A nanobody against the Ragulator subunit LAMTOR4

The target is the Ragulator complex protein LAMTOR4 homolog from Anthozoa, possibly a single domain of it, and the binder is a 113-residue nanobody (VHH).

Target sequence: MAGSTYGLDKIAGVQGYLVVNPDGAVLASSGDLENDEKTAGVIVDMLQTASMIPLSGDSSHSLKRLSVHFGNFVLMATVTNQRIFIVKRPTTETE

Starting design: QVQLQESGGGLVQPGGSLRLSCAASGTTISDLILGWYRQAPGKERELVASILPGGDPSYAESVEGRFTISRDNVKNTLYLQMNSLKPEDTAMYYCRDFVNNSWGQGTQVTVSS

Folding the sequences together gives this model.
């Protein structure tokens, strides 16, 4: 059972989270995203595809963040060198 | 290696204000999930404010409306503006980078008449 090792579940407004290896393995999860390997896989695939955008022809630009907006929630993915953090939070009225 | 350094603590009277700073090195804070924790003597460390990538802030109920978390991506610095300070806000304040699981050394805030 991957518990609250990262403490992200203590952040008000966080409905769930995933911590994912770049290879797609779920390292930790909580809340609405508990053990949600399908969502992790989809987000990793989206990040890989988005990294192919040929904006400059210069490989020094790296993808850092991806937000996926649904009707009543947002999935926010933050990319580090070794891990991907996916946070589910509700939308606000202005989104 | 990620390093975080807090500053801005001190002694202040009730009703006063302080702004805490957390300077980051070894990483760019715009991509991080960041937070401020506090720990009063004999108590557990508690999360008081956090900010997600994209700038969505969250607050503990005890500080909502009085504290404001923000970040300055140019200075690579996280801030906590603390207004209307109360004696119960007395604590050691720490910044935390949830992504790299890094903590600062802490800065003491003392609210006393």
């Amino acid at each position: 059972m991957a518990g609250s090792t990262y403490g992200l579940d203590k952040i008000a407004g966080v409905q769930g989270y995933l911590v994912v290896n770049p290879d797609g393995a779920v390292l930790a999860s909580s809340g609405d995203l508990e053990n949600d390997e399908k969502t992790a896989g989809v987000i990793v695939d989206m990040l890989q595809t988005a990294s192919m955008i040929p904006l400059s022809g210069d490989s020094s630009h790296s993808l850092k963040r991806l937000s996926v907006h649904f009707g009543n929630f947002v999935l926010m993915a933050t990319v580090t060198n070794q891990r991907i953090f996916i946070v589910k939070r509700p939308t606000t009225e202005t989104e | 290696q990620v390093q975080l350094q807090e500053s801005g603590g001190g002694l202040v009277q009730p009703g006063g204000s302080l702004r805490l700073s957390c300077a980051a090195s070894g990483t760019t804070i715009s991509d991080l999930i960041l937070g401020w924790y506090r720990q009063a003597p004999g108590k557990e460390r508690e999360l008081v404010a956090s900010i997600l990538p994209g700038g969505d802030p969250s607050y503990a109920e005890s500080v909502e409306g009085r504290f404001t978390i923000s970040r300055d991506n140019v200075k690579n610095t996280l801030y906590l503006q603390m207004n209307s300070l109360k004696p119960e806000d007395t604590a050691m304040y720490y910044c935390r980078d949830f992504v790299n699981n890094s903590w600062g050394q802490g800065t003491q805030v003392t609210v006393s008449s």

All structures and binding outcomes here are computed estimates, and none has been measured. Residues are numbered sequentially along each chain, without an antibody numbering scheme.

The starting design sits across the target's strands and a short helix with its flanking loops. On the strand side, binder D31 in CDR1 forms salt bridges with target K64 and R65, while CDR2 lays L52, P53 and D56 over target R65, M76, T78 and R89. On the helix side, binder I33, L47, S50 and F98 pack around target L8 and I11, and binder S58 and R96 hydrogen-bond to the target's backbone. Binder V99 in CDR3 rests on target T80 and F85.

Each mutant is compared with the baseline, the best design so far. Replacements are always in the binder.

1. When it comes to D56S, predicted binding gets worse. In CDR2, D56 packs on target R89 and forms a salt bridge with it, though it also lies near the like charge of target E95. The mutant has no reliable modelled pose. Serine probably gives up the charge pairing while being too short to offer packing in return.

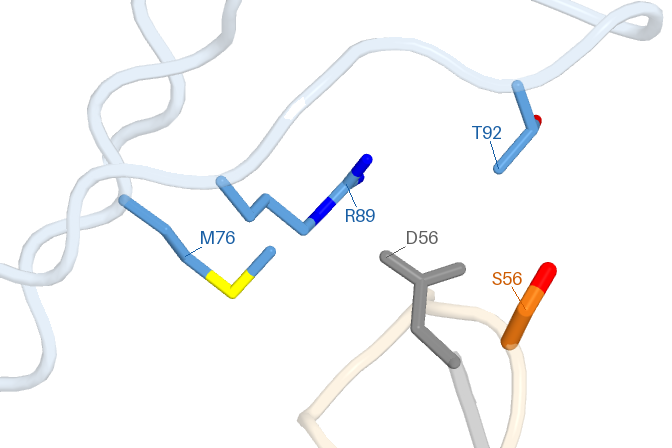
D56S is shown with target M76, R89 and T92, with the old side chain gray, the new one orange and the target's residues blue. The close-ups each come from a single predicted structure, whose polar contacts are dashed; some don't hold up in repeat predictions, and the text doesn't count them.

2. S30Y is predicted to be binding-neutral. S30 in CDR1 hydrogen-bonds to target R65 through its backbone. Tyrosine both hydrogen-bonds to R65 and packs against it, but binder S58 loses its bond to the backbone of target A12. The gain and loss may cancel, and S30 stays.

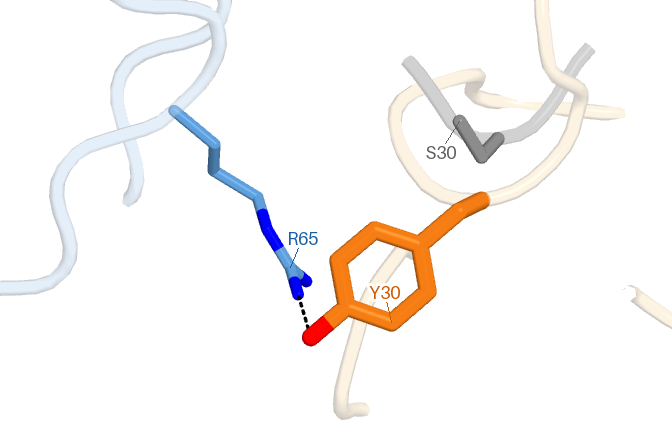
S30Y is shown with target R65.

3. With P53Y in place, predicted binding is weaker than for the baseline. P53 in CDR2 lies against target R65, M76 and T78, and the tyrosine mutant cannot be placed with confidence. A compact ring that also stiffens the loop may suit these strands better than a long aromatic side chain.

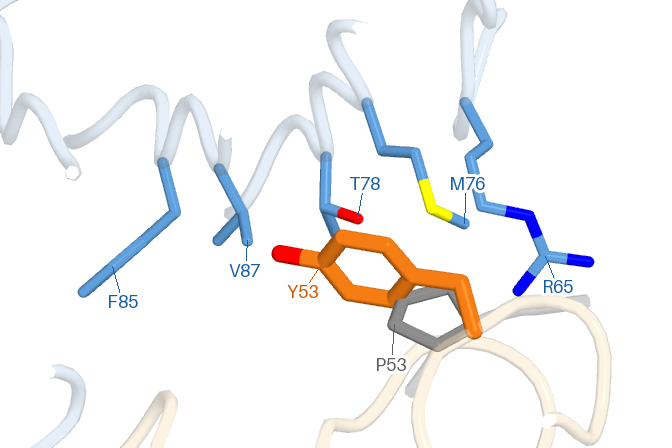
P53Y is shown with target R65, M76, T78, F85 and V87.

4. With D56Y, predicted binding gets better. The salt bridge to target R89 goes, but tyrosine packs on target M76, R89 and T92 and hydrogen-bonds to R89 and E95, while binder P53 loses its contact with M76. Unlike serine, tyrosine offers a broad surface, which probably more than repays the lost charge pairing. It also removes the like charge near E95. D56Y joins the baseline.

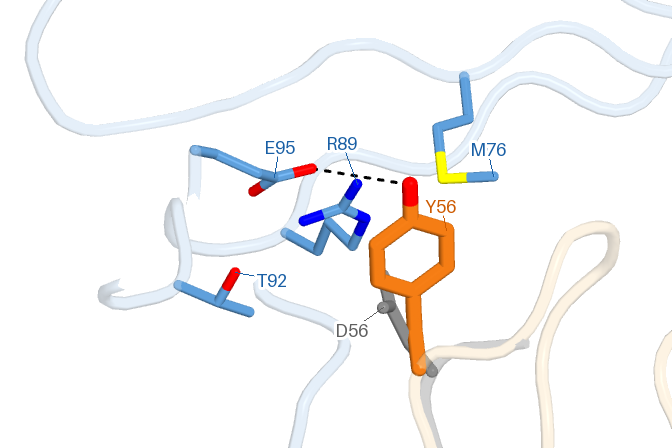
D56Y is shown with target M76, R89, T92 and E95.

5. G54Y is a large predicted loss for binding. G54 in CDR2 only grazes target R65, and no dependable pose emerges with tyrosine. That light contact does not explain the loss, but the loop may need a backbone shape that glycine allows, or lack room for a ring.

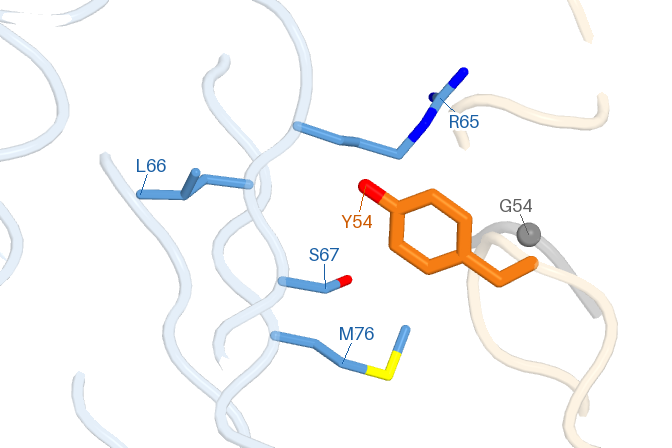
G54Y is shown with target R65, L66, S67 and M76.

6. With F98L in place, predicted binding is far weaker than for the baseline. F98 in CDR3 packs on target G7, L8 and I11, whereas the mutant's placement is uncertain. Leucine is still hydrophobic, so this patch appears to depend on the particular size and flat shape of the phenyl ring.

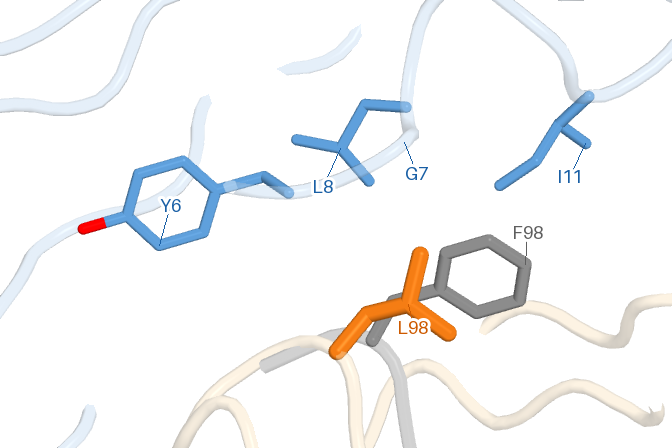
F98L is shown with target Y6, G7, L8 and I11.

7. When it comes to S58D, predicted binding gets much worse. In the current baseline, S58 in CDR2 hydrogen-bonds to the backbone of target G13. The mutant yields no trustworthy pose. Aspartate cannot donate a hydrogen bond as serine can, and its charge may be poorly tolerated so close to backbone carbonyls.

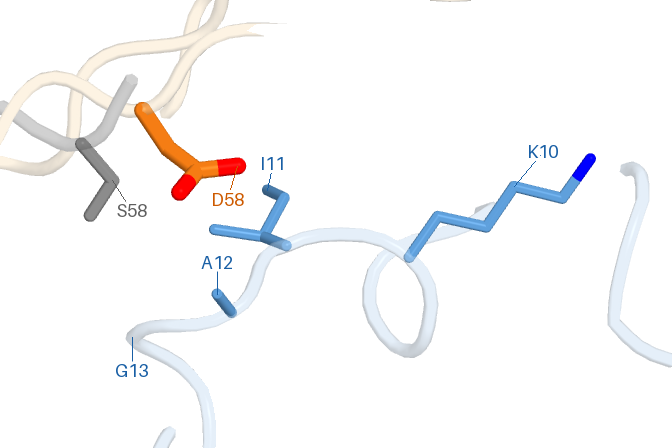
S58D is shown with target K10, I11, A12 and G13.

8. I33G is a large predicted loss for binding. I33 in CDR1 packs on L8 in the target's helix, and with glycine the model finds no convincing arrangement. Removing the side chain probably leaves a hydrophobic gap and may loosen the loop as well.

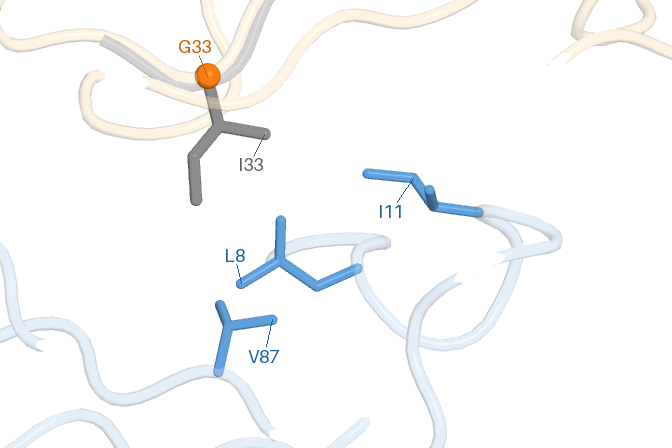
I33G, laid onto the earlier design's pose, is shown with target L8, I11 and V87.

9. With L52F in place, predicted binding is stronger than for the baseline. L52 in CDR2 packs on target M76 and R89. Phenylalanine keeps M76 and exchanges R89 for target I11, V14 and V87, apparently filling a hydrophobic space between loop and strands. Binder Y56 loses its hydrogen bonds to target R89 and E95, which suggests that they matter less than this packing. L52F is carried forward alongside D56Y.

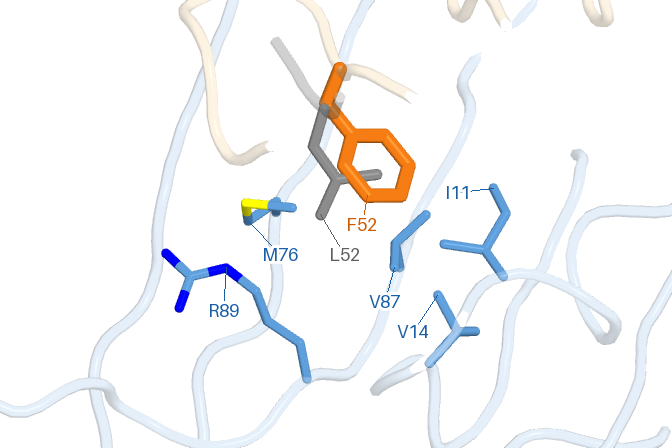
L52F is shown with target I11, V14, M76, V87 and R89.

10. With T28I, predicted binding stays about where it was. Neither threonine nor isoleucine at this CDR1 position makes lasting contact with the target, so the added hydrophobic surface seems to have nothing to cover. The baseline keeps T28.

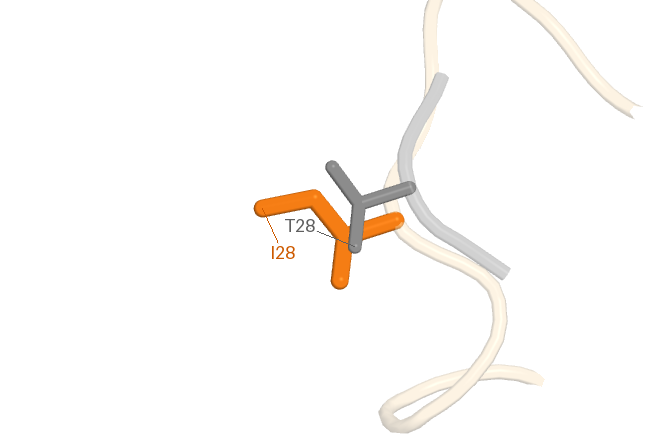
T28I is shown, with no target residue close enough to be drawn.

11. Y59R is a predicted loss for binding. Both side chains only brush target A12 from CDR2, so the contacts do not account for the result. The ring may support the nanobody's own structure, or the added positive charge may be unwelcome.

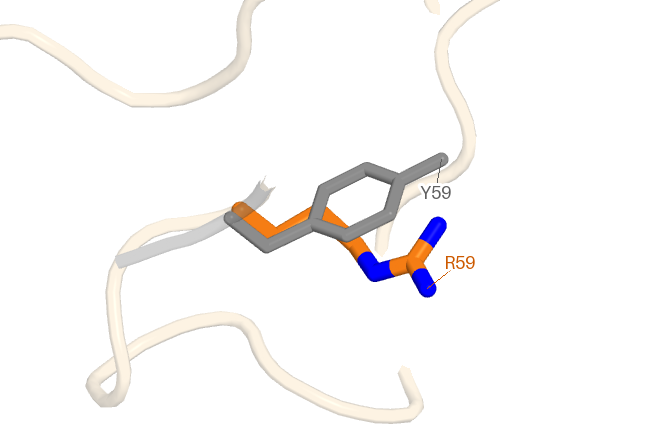
Y59R is shown, with no target residue close enough to be drawn.

12. With F98W in place, predicted binding is far weaker than for the baseline. The packing of F98 on target G7, L8 and I11 gives way to an unreliable pose. Since the smaller leucine and the larger tryptophan both fare badly, the site seems closely matched to phenylalanine.

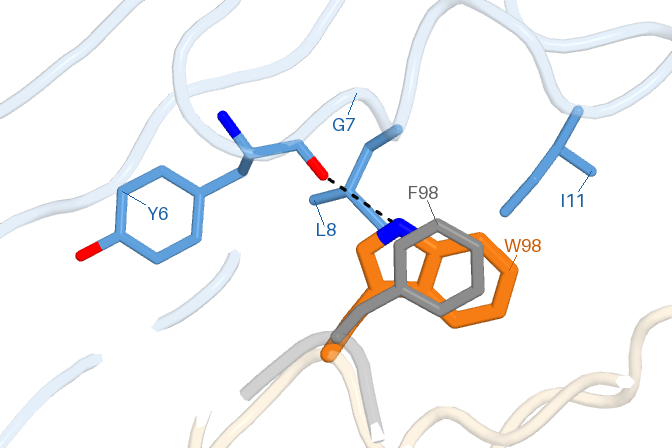
F98W is shown with target Y6, G7, L8 and I11.

13. When it comes to R96F, predicted binding gets much worse. R96 in CDR3 hydrogen-bonds to the backbone of target T5 and Y6, while phenylalanine finds no stable contact and the nanobody shifts. Binder Y37 picks up the Y6 backbone, L47 moves from target K10 to L8, and S58 packs on target I11. Binder I33 loses L8, and D31 loses its salt bridge to target R65. The arginine's hydrogen bonds probably help set the whole pose.

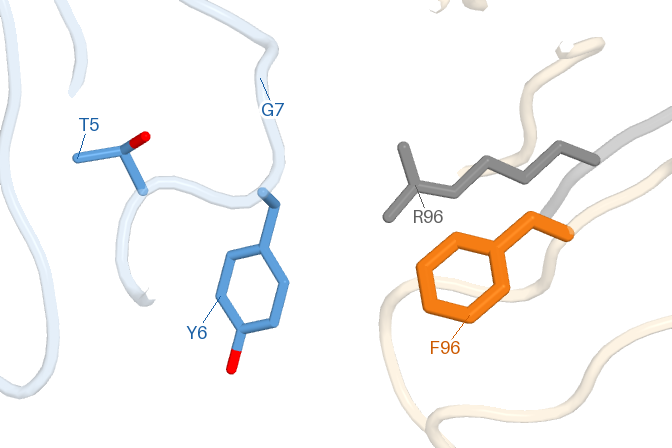
R96F is shown with target T5, Y6 and G7.

14. The reversion Y56D is a predicted loss for binding. Aspartate restores the salt bridge to target R89 but gives up M76, and binder F52 now packs on R89 too. Elsewhere, binder I33 loses target F85, P53 loses target T78, and V99 loses a backbone hydrogen bond to target R83. Tyrosine thus remains preferred with F52 present, probably for its wider packing.

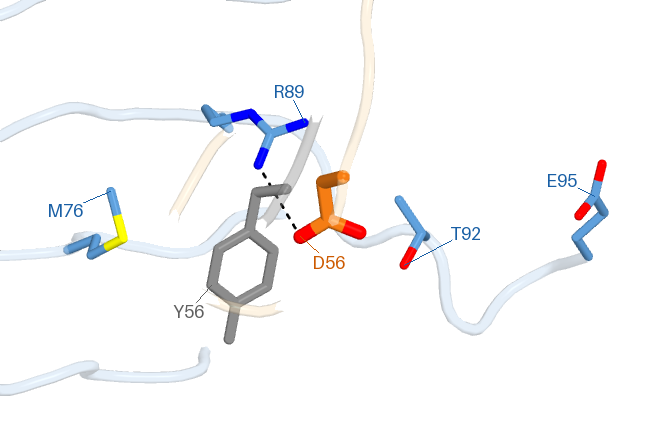
Y56D is shown with target M76, R89, T92 and E95.

15. With Y59F in place, predicted binding is about the same as for the baseline. Either ring makes only glancing contact with target A12. Taken with Y59R, this suggests that the hydroxyl is dispensable and an uncharged aromatic residue is enough. Y59 stays.

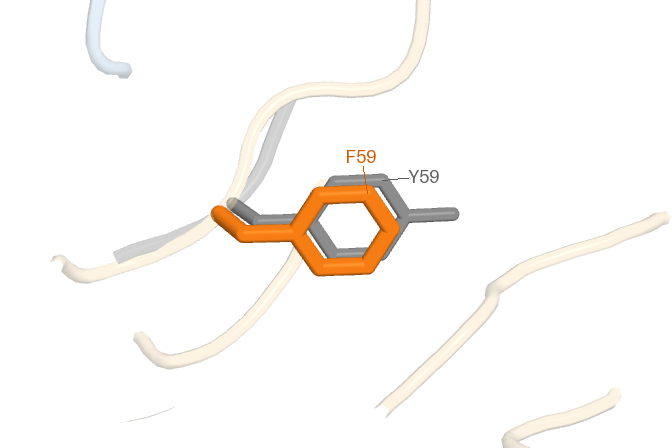
Y59F is shown, with no target residue close enough to be drawn.

16. With L32D, predicted binding gets much worse. L32 in CDR1 has only marginal contact with target T80, and aspartate has no consistent contact at all. The neighboring binder D31 also loses its salt bridge to target R65. So little direct contact changes that the cause may be internal, with leucine holding CDR1 in shape.

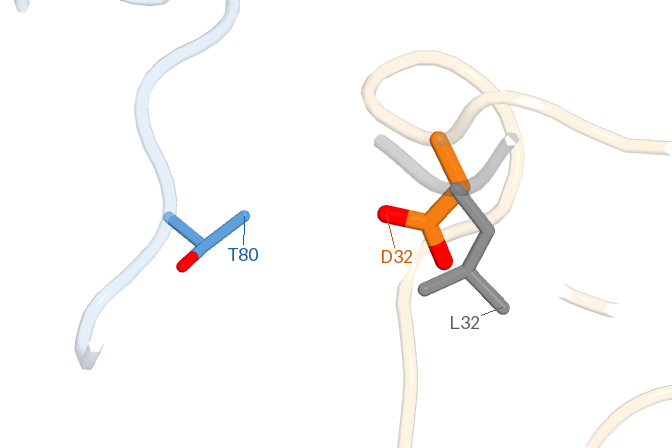
L32D is shown with target T80.

17. D31V is a large predicted loss for binding. D31 in CDR1 forms salt bridges with target K64 and R65, whereas valine merely packs on K64. Binder I33 also loses target F85, and V99 its backbone bond to target R83. This basic edge of the site appears to need an acidic partner.

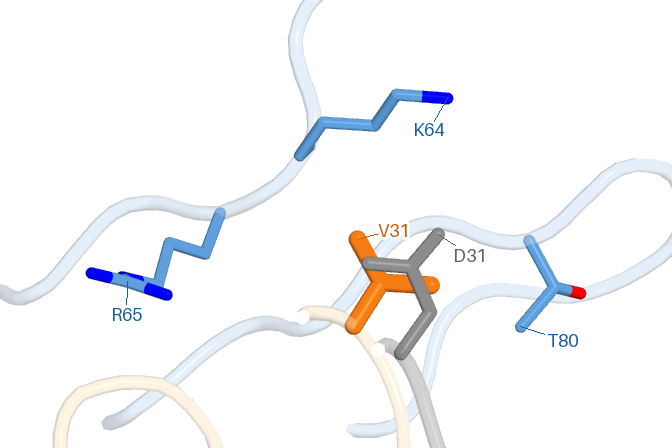
D31V is shown with target K64, R65 and T80.

18. With P57T in place, predicted binding is stronger than for the baseline. Neither residue holds a contact with the target from this CDR2 position. Binder D31 and P53 lose their salt bridge and packing, respectively, with target R65, and binder N100 loses a hydrogen bond to target N81. These changes do not explain the gain, though freeing the backbone from proline may let CDR2 settle better. P57T is kept.

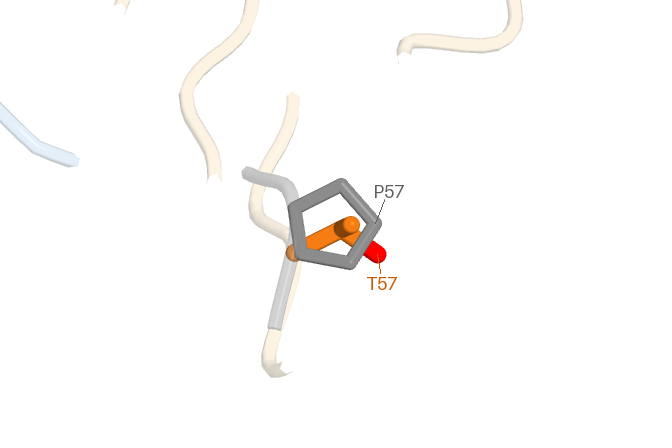
P57T is shown, with no target residue close enough to be drawn.

The best design overall is L52F/D56Y/P57T. It has a confidently modelled interface and is predicted to bind far better than the starting design.

Final design: QVQLQESGGGLVQPGGSLRLSCAASGTTISDLILGWYRQAPGKERELVASIFPGGYTSYAESVEGRFTISRDNVKNTLYLQMNSLKPEDTAMYYCRDFVNNSWGQGTQVTVSS

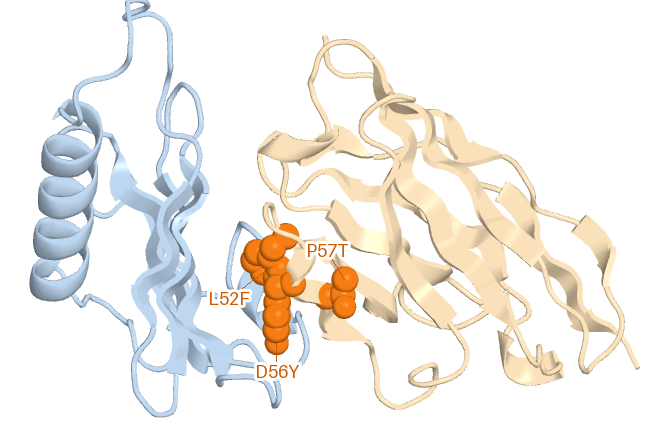
The whole final complex is shown with the target pale blue, the binder pale orange and the L52F/D56Y/P57T side chains as orange spheres.

The predictions favor a binder that closely covers the hydrophobic surface formed by target L8, I11, M76, F85 and V87. That means phenylalanine at binder position 98 against G7, L8 and I11, another at 52 against I11, M76 and V87, and isoleucine at 33 against L8 and F85. Tyrosine at 56 covers M76 and R89, and is preferred to a salt bridge there. Binder L47, S50 and V99 complete the packing but are untested.

Around this core, the predictions favor an acid at binder 31 facing target K64, arginine at 96 for the Y6 backbone, and serine at 58 for the backbone around A12. The salt bridge to target R65 appears dispensable, since the final design lacks it. Positions with little direct contact also count, with leucine preferred at 32, glycine at 54, threonine at 57 and an aromatic ring at 59.

The changes to avoid, as predicted, are tyrosine at 53 or 54, a smaller or larger side chain at 98, glycine at 33, serine at 56, aspartate at 32 or 58, arginine at 59, and hydrophobic replacements for the charges at 31 and 96. The bulkier residues tried at 28 and 30 bring no predicted benefit.